A threonine in a loop of 3-deoxy-manno-octulosonate cytidylyltransferase marked one end of the site addressed by a 70-residue helical minibinder. Beside it lay an arginine and a small hydrophobic patch, and beyond them a helix bearing both acidic and basic side chains.

Target sequence: MSFVVIIPARYASTRLPGKPLVDINGKPMIVHVLERARESGAERIIVATDHEDVARAVEAAGGEVCMTRADHQSGTERLAEVVEKCAFSDDTVIVNVQGDEPMIPATIIRQVADNLAQRQVGMATLAVPIHNAEEAFNPNAVKVVLDAEGYALYFSRATIPWDRDRFAEGLETVGDNFLRHLGIYGYRAGFIRRYVNWQPSPLEHIEMLEQLRVLWYGEKIHVAVAQEVPGTGVDTPEDLERVRAEMR

Starting binder: RRTLEEYLALDMADYTSAEELENLNVEAFRFYEEKVVAGLLSEEERQRLIAKLAEIYDAFEANPGFAEYQ

This is the structural model for those sequences.
Amino acid sequence: MSFVVIIPARYASTRLPGKPLVDINGKPMIVHVLERARESGAERIIVATDHEDVARAVEAAGGEVCMTRADHQSGTERLAEVVEKCAFSDDTVIVNVQGDEPMIPATIIRQVADNLAQRQVGMATLAVPIHNAEEAFNPNAVKVVLDAEGYALYFSRATIPWDRDRFAEGLETVGDNFLRHLGIYGYRAGFIRRYVNWQPSPLEHIEMLEQLRVLWYGEKIHVAVAQEVPGTGVDTPEDLERVRAEMR
Amino acid sequence: RRTLEEYLALDMADYTSAEELENLNVEAFRFYEEKVVAGLLSEEERQRLIAKLAEIYDAFEANPGFAEYQ
């Protein structure tokens, strides 16, 4: 099926100055992400950036750039600018691939696109099973609970679902009922146009999870188990060294 | 320009403005990248410098003026 990949790549990163341009084995990080998006079979790939040096690096690699404002308050606002400038139809399937995930599998980019294309909803994402208690009780691992059709009932930093009988006996094991959310999203362009008119919800501020705004306004998010587990994203110098070693 | 030992010896209590900390953050990361690309750090030196970079960033993030740089 036909889909677009948008790769947001802000120049400013306080942990990694010039982050999209940091070198990984002879190529800028943003170029690695562009290559992963090409492997997914996207019909079009757009790097959305606020900086000319990022634009030049992407164009030198044969990529398409959309210059976006630097003052966006969220990645979704940056996506909305691209949607407006490119005038996508409301049914256009867009996968948002982060510019700091040079090891993202092309298969899961395509998986999100396909899942969204097959359904009459505006948004789709992925999850992976959790099999250990440390992760299930970790507030930095976002848990998701799904209905019978794979739509999110809730996302939370809390341990959901609460396995009452198991946890009454101890918190050392979790069984097979837990999913961790992966931060890869597919959107229909029409959904993005609606979303930017919504006010922030109280619930998303309590959990610090932006996707809860979607559930707050009564729209559905489709979630599937990822076909591959993505590699480490890059946020710190330590992450960068790990990725450099893994991608050698 | 600072040496590795001078970076490792930095005391974040000496840095009181967000501008100073932002400049230090950029300079320290550039120094780190230059040495890593050139292969000039032992594993011990690299880990100590990574820890110092985290310390510099944490001081910058904790500074009252940090929001101006976001």
């Amino acid at each position: 099926m036909s889909f677009v990949v948008i790769i947001p790549a802000r120049y400013a990163s306080t942990r990694l100055p010039g982050k999209p341009l940091v070198d990984i084995n002879g190529k800028p990080m943003i170029v690695h992400v562009l290559e992963r998006a090409r492997e997914s079979g996207a019909e079009r790939i757009i790097v959305a950036t606020d900086h000319e040096d990022v634009a030049r690096a992407v164009e030198a690699a044969g990529g398409e750039v959309c210059m976006t404002r630097a003052d966006h308050q969220s990645g979704t606002e940056r996506l909305a600018e691209v949607v407006e400038k490119c005038a996508f139809s409301d049914d256009t399937v867009i996968v948002n691939v982060q510019g700091d995930e040079p090891m993202i599998p092309a298969t899961i980019i395509r998986q999100v696109a396909d899942n969204l294309a097959q359904r009459q909803v505006g948004m789709a994402t992925l999850a992976v099973p959790i099999h250990n208690a440390e992760e299930a009780f970790n507030p930095n691992a976002v848990k998701v609970v799904l209905d019978a059709e794979g739509y999110a009932l809730y996302f939370s930093r809390a341990t959901i679902p609460w396995d009452r009988d198991r946890f009454a006996e101890g918190l050392e094991t979790v069984g097979d009922n837990f999913l961790r959310h992966l931060g890869i999203y597919g959107y229909r362009a029409g959904f993005i146009r609606r979303y930017v008119n919504w006010q922030p919800s109280p619930l998303e501020h309590i959990e610090m999870l932006e996707q809860l705004r979607v559930l707050w306004y009564g729209e559905k998010i489709h979630v599937a188990v990822a076909q591959e587990v993505p590699g480490t994203g890059v946020d710190t110098p330590e992450d960068l060294e790990r990725v450099r070693a893994e991608m050698r | 320009r600072r040496t590795l030992e001078e970076y490792l010896a930095l005391d974040m209590a000496d840095y009181t403005s967000a501008e100073e900390l932002e400049n230090l953050n950029v300079e320290a990361f550039r120094f780190y990248e230059e040495k890593v690309v050139a292969g000039l750090l032992s594993e011990e030196e690299r880990q100590r410098l990574i820890a110092k970079l985290a310390e510099i960033y944490d001081a910058f993030e904790a500074n009252p003026g940090f929001a101006e740089y976001q």

All structures and outcomes described here were predicted by computation, and none was measured in a laboratory. Each variant was compared with its parent, the best design up to that point. Changes were always made in the binder.

Tyr32Ala truncated a tyrosine in the binder's second helix that had hydrogen-bonded to target Glu241. The variant scored far below the parent and could not be placed reliably on the target. Because alanine lacks both the ring and the hydroxyl, either loss might have been responsible.

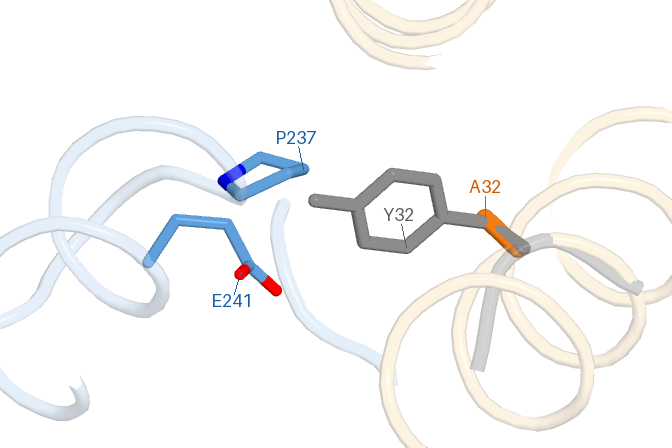
Tyr32Ala overlaid on the parent's pose, with the old side chain gray, the new one orange, and target Pro237 and Glu241 blue. Only one of the repeated predictions is pictured each time, with dashes for its possible hydrogen bonds; a bond that most other predictions lack is treated as absent in the text.

Phe66Ile altered a binder loop residue that only grazed target Thr14. It scored below the parent, and its position on the target became uncertain. So marginal a contact did not readily explain the result.

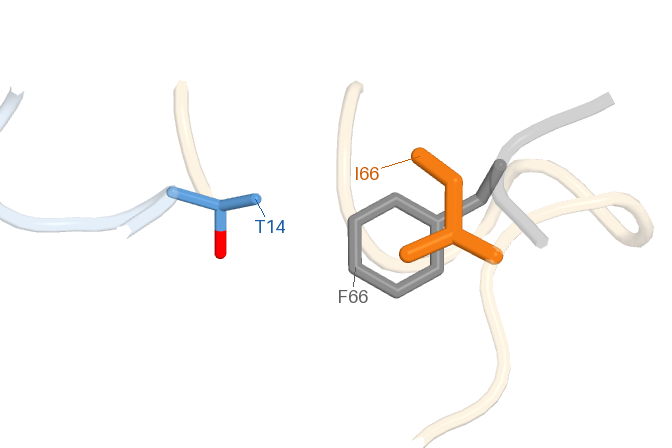
Phe66Ile overlaid on the parent's pose, beside target Thr14.

Tyr32Phe removed just the hydroxyl from the tyrosine bonded to target Glu241. This variant scored far above the parent and replaced it. The phenylalanine rested against Glu241. Together with the alanine result, this suggested that the ring was the useful part, and that the hydroxyl may have cost more to strip of water than its hydrogen bond repaid.

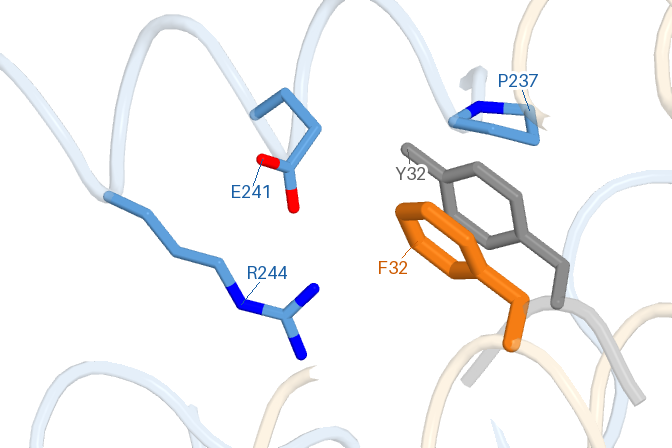
Tyr32Phe with target Pro237, Glu241 and Arg244.

Asn25Val + Tyr57Glu changed two partners of the target loop. Asn25, in the second helix, had hydrogen-bonded to the backbone of target Thr14, while Tyr57, in the third, had bonded to Thr14 and lain against both it and Arg15. The pair scored far below the parent, leaving no dependable model of the complex. Valine has no hydrogen-bonding side chain and glutamate no aromatic face, but their effects could not be separated.

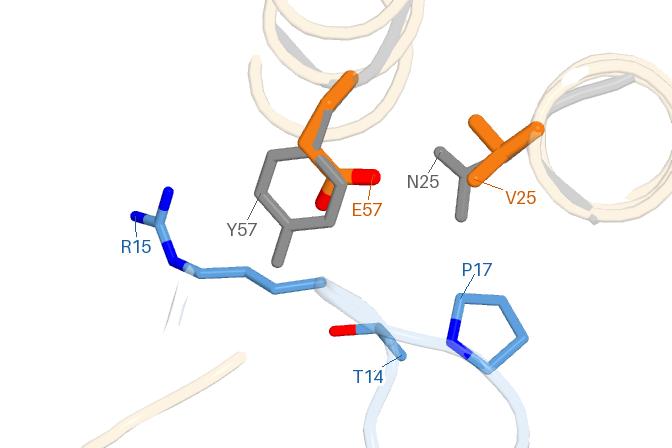
Asn25Val + Tyr57Glu overlaid on the parent's pose, with target Thr14, Arg15 and Pro17.

Tyr57Phe took away the hydroxyl through which that tyrosine bonded to target Thr14. The resulting design scored below the parent. Its ring still covered Thr14 and Arg15, so the missing hydrogen bond was the likely cost in this background.

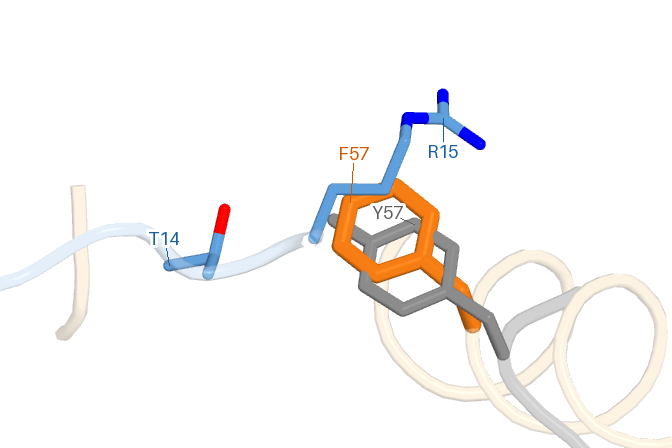
Tyr57Phe beside target Thr14 and Arg15.

Ala54Asn + Asn63Gln replaced a third-helix alanine that just reached target Glu238 and a loop asparagine with no consistent partner. Scoring above the parent, the pair was carried forward. Asn54 hydrogen-bonded to target Arg15 and Glu238, as suits an amide that can both accept and donate, while Gln63 made no lasting contact. Elsewhere, binder Ile50 met target Pro237 and the backbone of binder Tyr69 bonded to target Thr14, whereas binder Phe29 left Pro237 and Tyr57 lost its bond to Thr14. The Asn54 bridge was a plausible source of the gain, although neither change was tested alone.

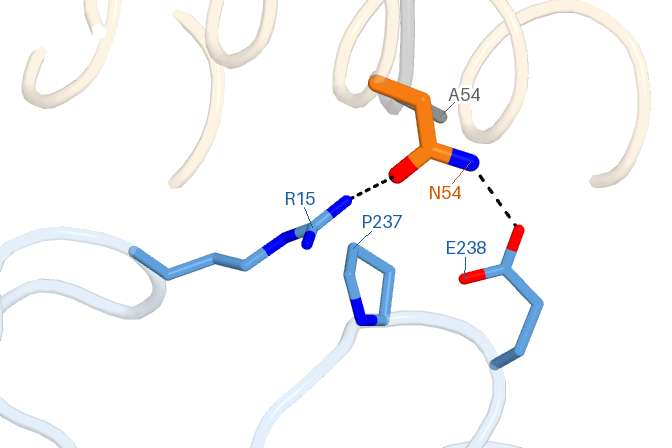
Ala54Asn with target Arg15, Pro237 and Glu238.

Glu33Gln neutralized a second-helix glutamate that formed a salt bridge with target Arg244. It scored below the parent. The glutamine hydrogen-bonded to Arg244 and touched target Val22. At target Thr14, binder Tyr57 regained its bond, but the Phe66 contact and the Tyr69 backbone bond disappeared. A neutral amide was probably a poorer partner for arginine than a carboxylate, though the shifts at Thr14 may also have mattered.

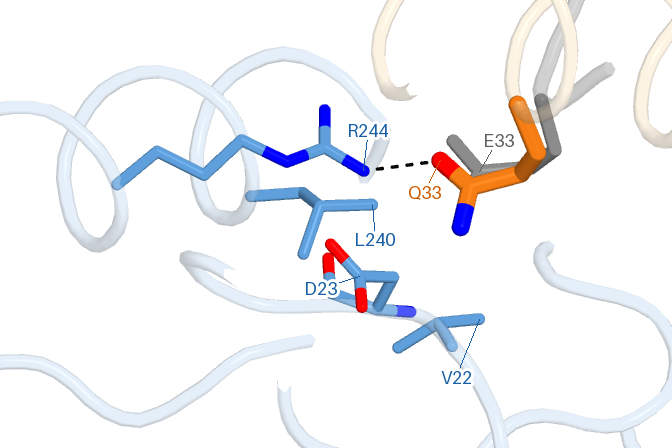
Glu33Gln with target Val22, Asp23, Leu240 and Arg244.

Asn54Tyr put an aromatic ring in place of the amide linking target Arg15 and Glu238. The variant scored far below the parent, and no convincing binding arrangement emerged. Tyrosine may have been too bulky for a space that had accommodated alanine and asparagine.

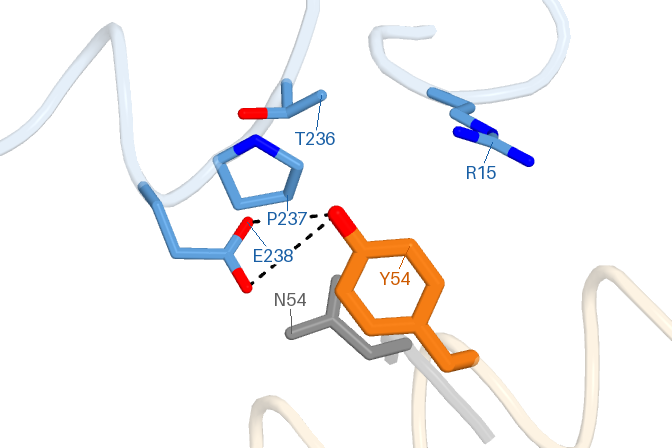
Asn54Tyr with target Arg15, Thr236, Pro237 and Glu238.

Phe29Pro + Phe60Ala exchanged two rings, the first nestled among target Leu16, Pro17, Val22 and Leu240, the second lying on target Thr14. Together the changes scored far below the parent, and the binder had no well-defined position. Both removed nonpolar surface, and proline, lacking a backbone amide hydrogen, probably also disturbed the second helix.

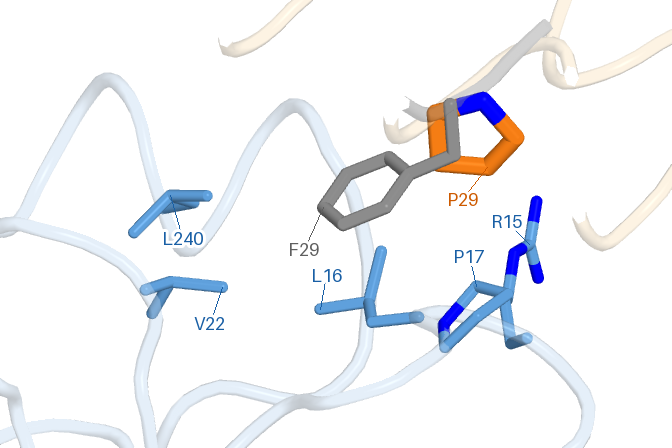
Phe29Pro overlaid on the parent's pose, with target Arg15, Leu16, Pro17, Val22 and Leu240.

Asn25Gly deleted the side chain that bonded to the backbone of target Thr14. This change alone scored far below the parent, with no trustworthy placement on the target. Loss of the hydrogen bond was a likely cause, perhaps compounded by glycine's tendency to loosen helices.

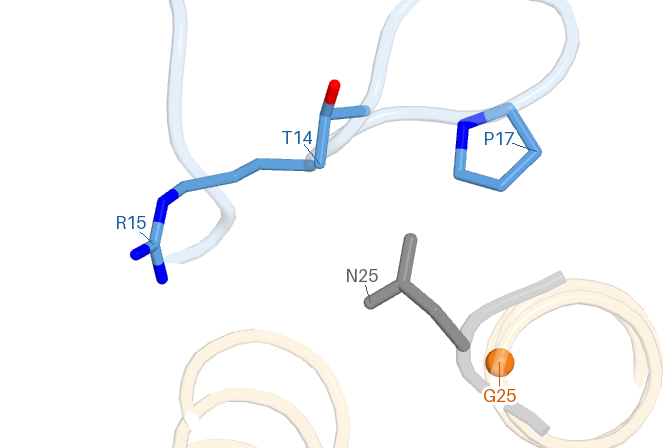
Asn25Gly near target Thr14, Arg15 and Pro17.

Asn25Glu + Val26Met altered the same asparagine along with its neighbor, which sat against target Pro17. The combination scored far below the parent, and the modelled complex was too uncertain to interpret. Glutamate is longer than asparagine and, when charged, cannot donate a hydrogen bond, while methionine might have crowded Pro17. Either could have contributed.

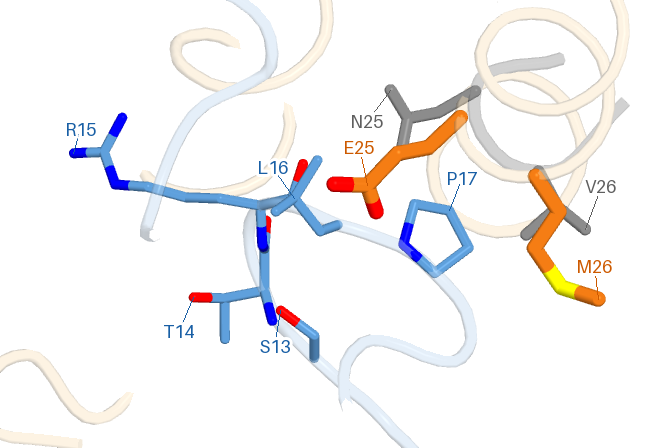
Asn25Glu + Val26Met along the target stretch from Ser13 to Pro17.

Phe29Leu + Glu33Asn shrank the ring on the target's hydrophobic patch and shortened and neutralized the partner of target Arg244. This variant scored far below the parent and could not be docked with confidence. Leucine presumably covered less of the patch, and asparagine could not form the salt bridge, but the share of each remained unknown.

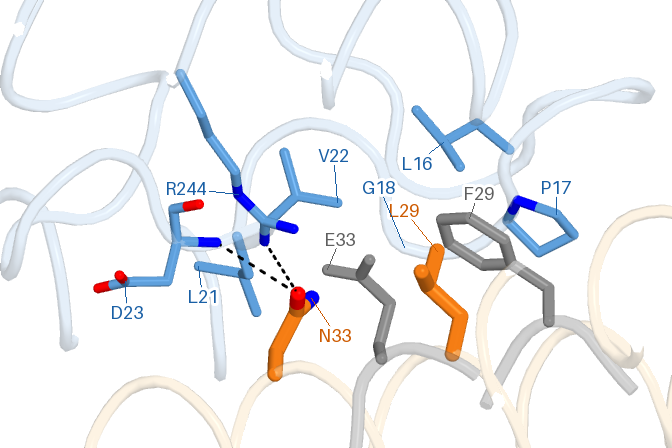
Phe29Leu + Glu33Asn with target residues including Leu16, Pro17, Val22, Asp23 and Arg244.

Arg46Lys swapped one basic residue for another at a third-helix position salt-bridged to target Glu241. It scored above the parent and became the new one. Lysine preserved the salt bridge and also lay against Glu241, suggesting that its slimmer, flexible side chain fitted more closely than arginine's.

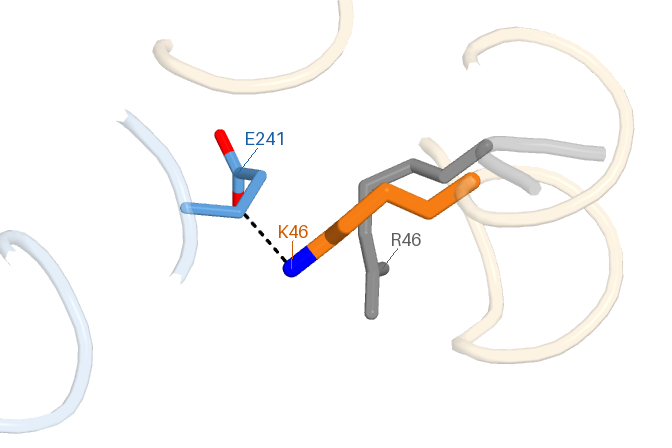
Arg46Lys beside target Glu241.

Asn25Ile substituted a branched hydrocarbon for the amide bonded to the backbone of target Thr14. The design scored far below the parent. Isoleucine contacted target Pro17, and binder Asp58 gained a salt bridge to target Arg15, but apparently neither made up for the backbone hydrogen bond. That reading agreed with every other replacement of Asn25.

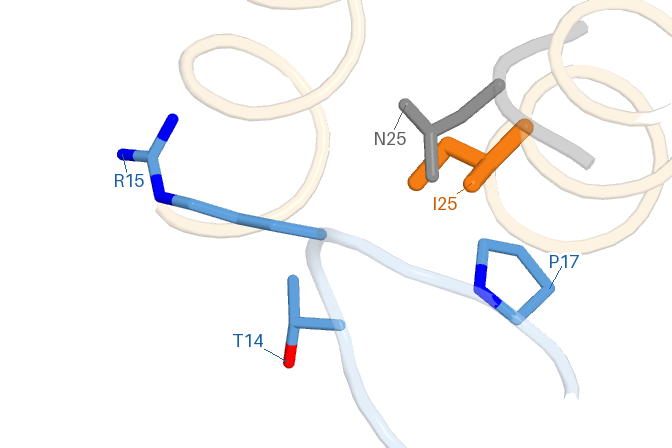
Asn25Ile with target Thr14, Arg15 and Pro17.

Ile50Val + Phe60Tyr trimmed a third-helix isoleucine touching target Pro237, Glu238 and Glu241, and added a hydroxyl to the ring on target Thr14. The pair scored below the parent. Val50 kept its contacts with Pro237 and Glu238 but no longer reached Glu241, while Tyr60 stayed on Thr14. The shorter reach of valine offered one explanation, although an effect of the hydroxyl could not be excluded.

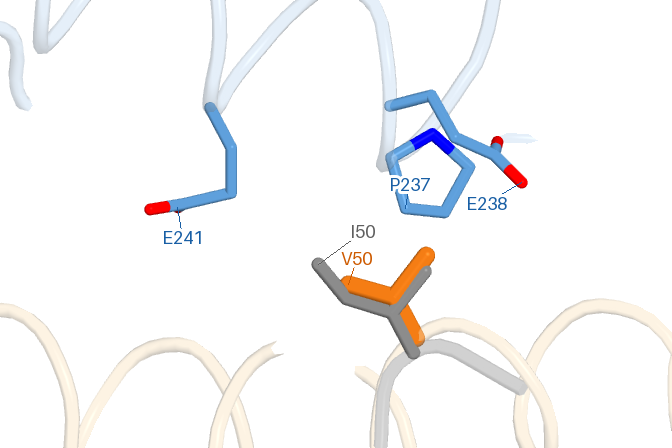
Ile50Val with target Pro237, Glu238 and Glu241.

The best design overall carried Tyr32Phe + Arg46Lys + Ala54Asn + Asn63Gln. It scored far above the starting binder, and its interface was predicted with confidence.

Final binder: RRTLEEYLALDMADYTSAEELENLNVEAFRFFEEKVVAGLLSEEEKQRLIAKLNEIYDAFEAQPGFAEYQ

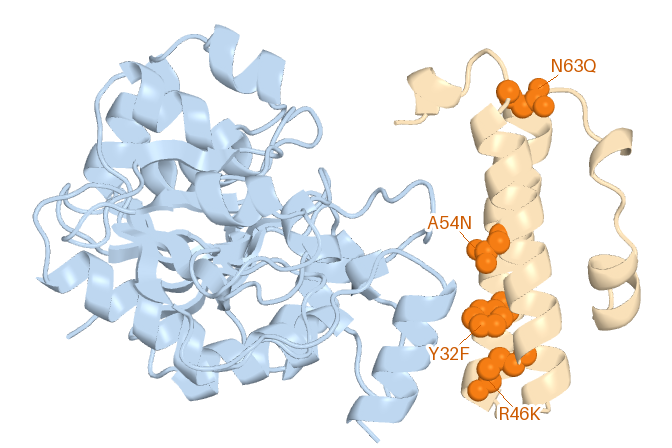
The final complex, with the target pale blue, the binder pale orange and the side chains that differ from the start as orange spheres.

At the target loop, the predictions favored precise polar contacts surrounded by nonpolar ones. The best supported was binder Asn25, bonded to the Thr14 backbone. The rings of binder Tyr57, Phe60 and Phe66 gathered around the same threonine, while binder Val26 met Pro17 and Phe29 covered the hydrophobic patch. A compact amide at binder position 54 linked target Arg15 to Glu238.

Along the target helix, the predictions favored phenylalanine at binder position 32 and lysine at 46 against Glu241, isoleucine at 50 spanning Pro237, Glu238 and Glu241, and a negative charge at 33 opposite Arg244. They disfavored replacing Asn25, removing the ring at 32 or 66, neutralizing Glu33, placing a large aromatic at 54 and, in the background tested, dropping the Tyr57 hydroxyl. Variants that altered Val26, Phe29, Ile50 or Phe60 also scored below their parents, though that evidence came only from paired changes.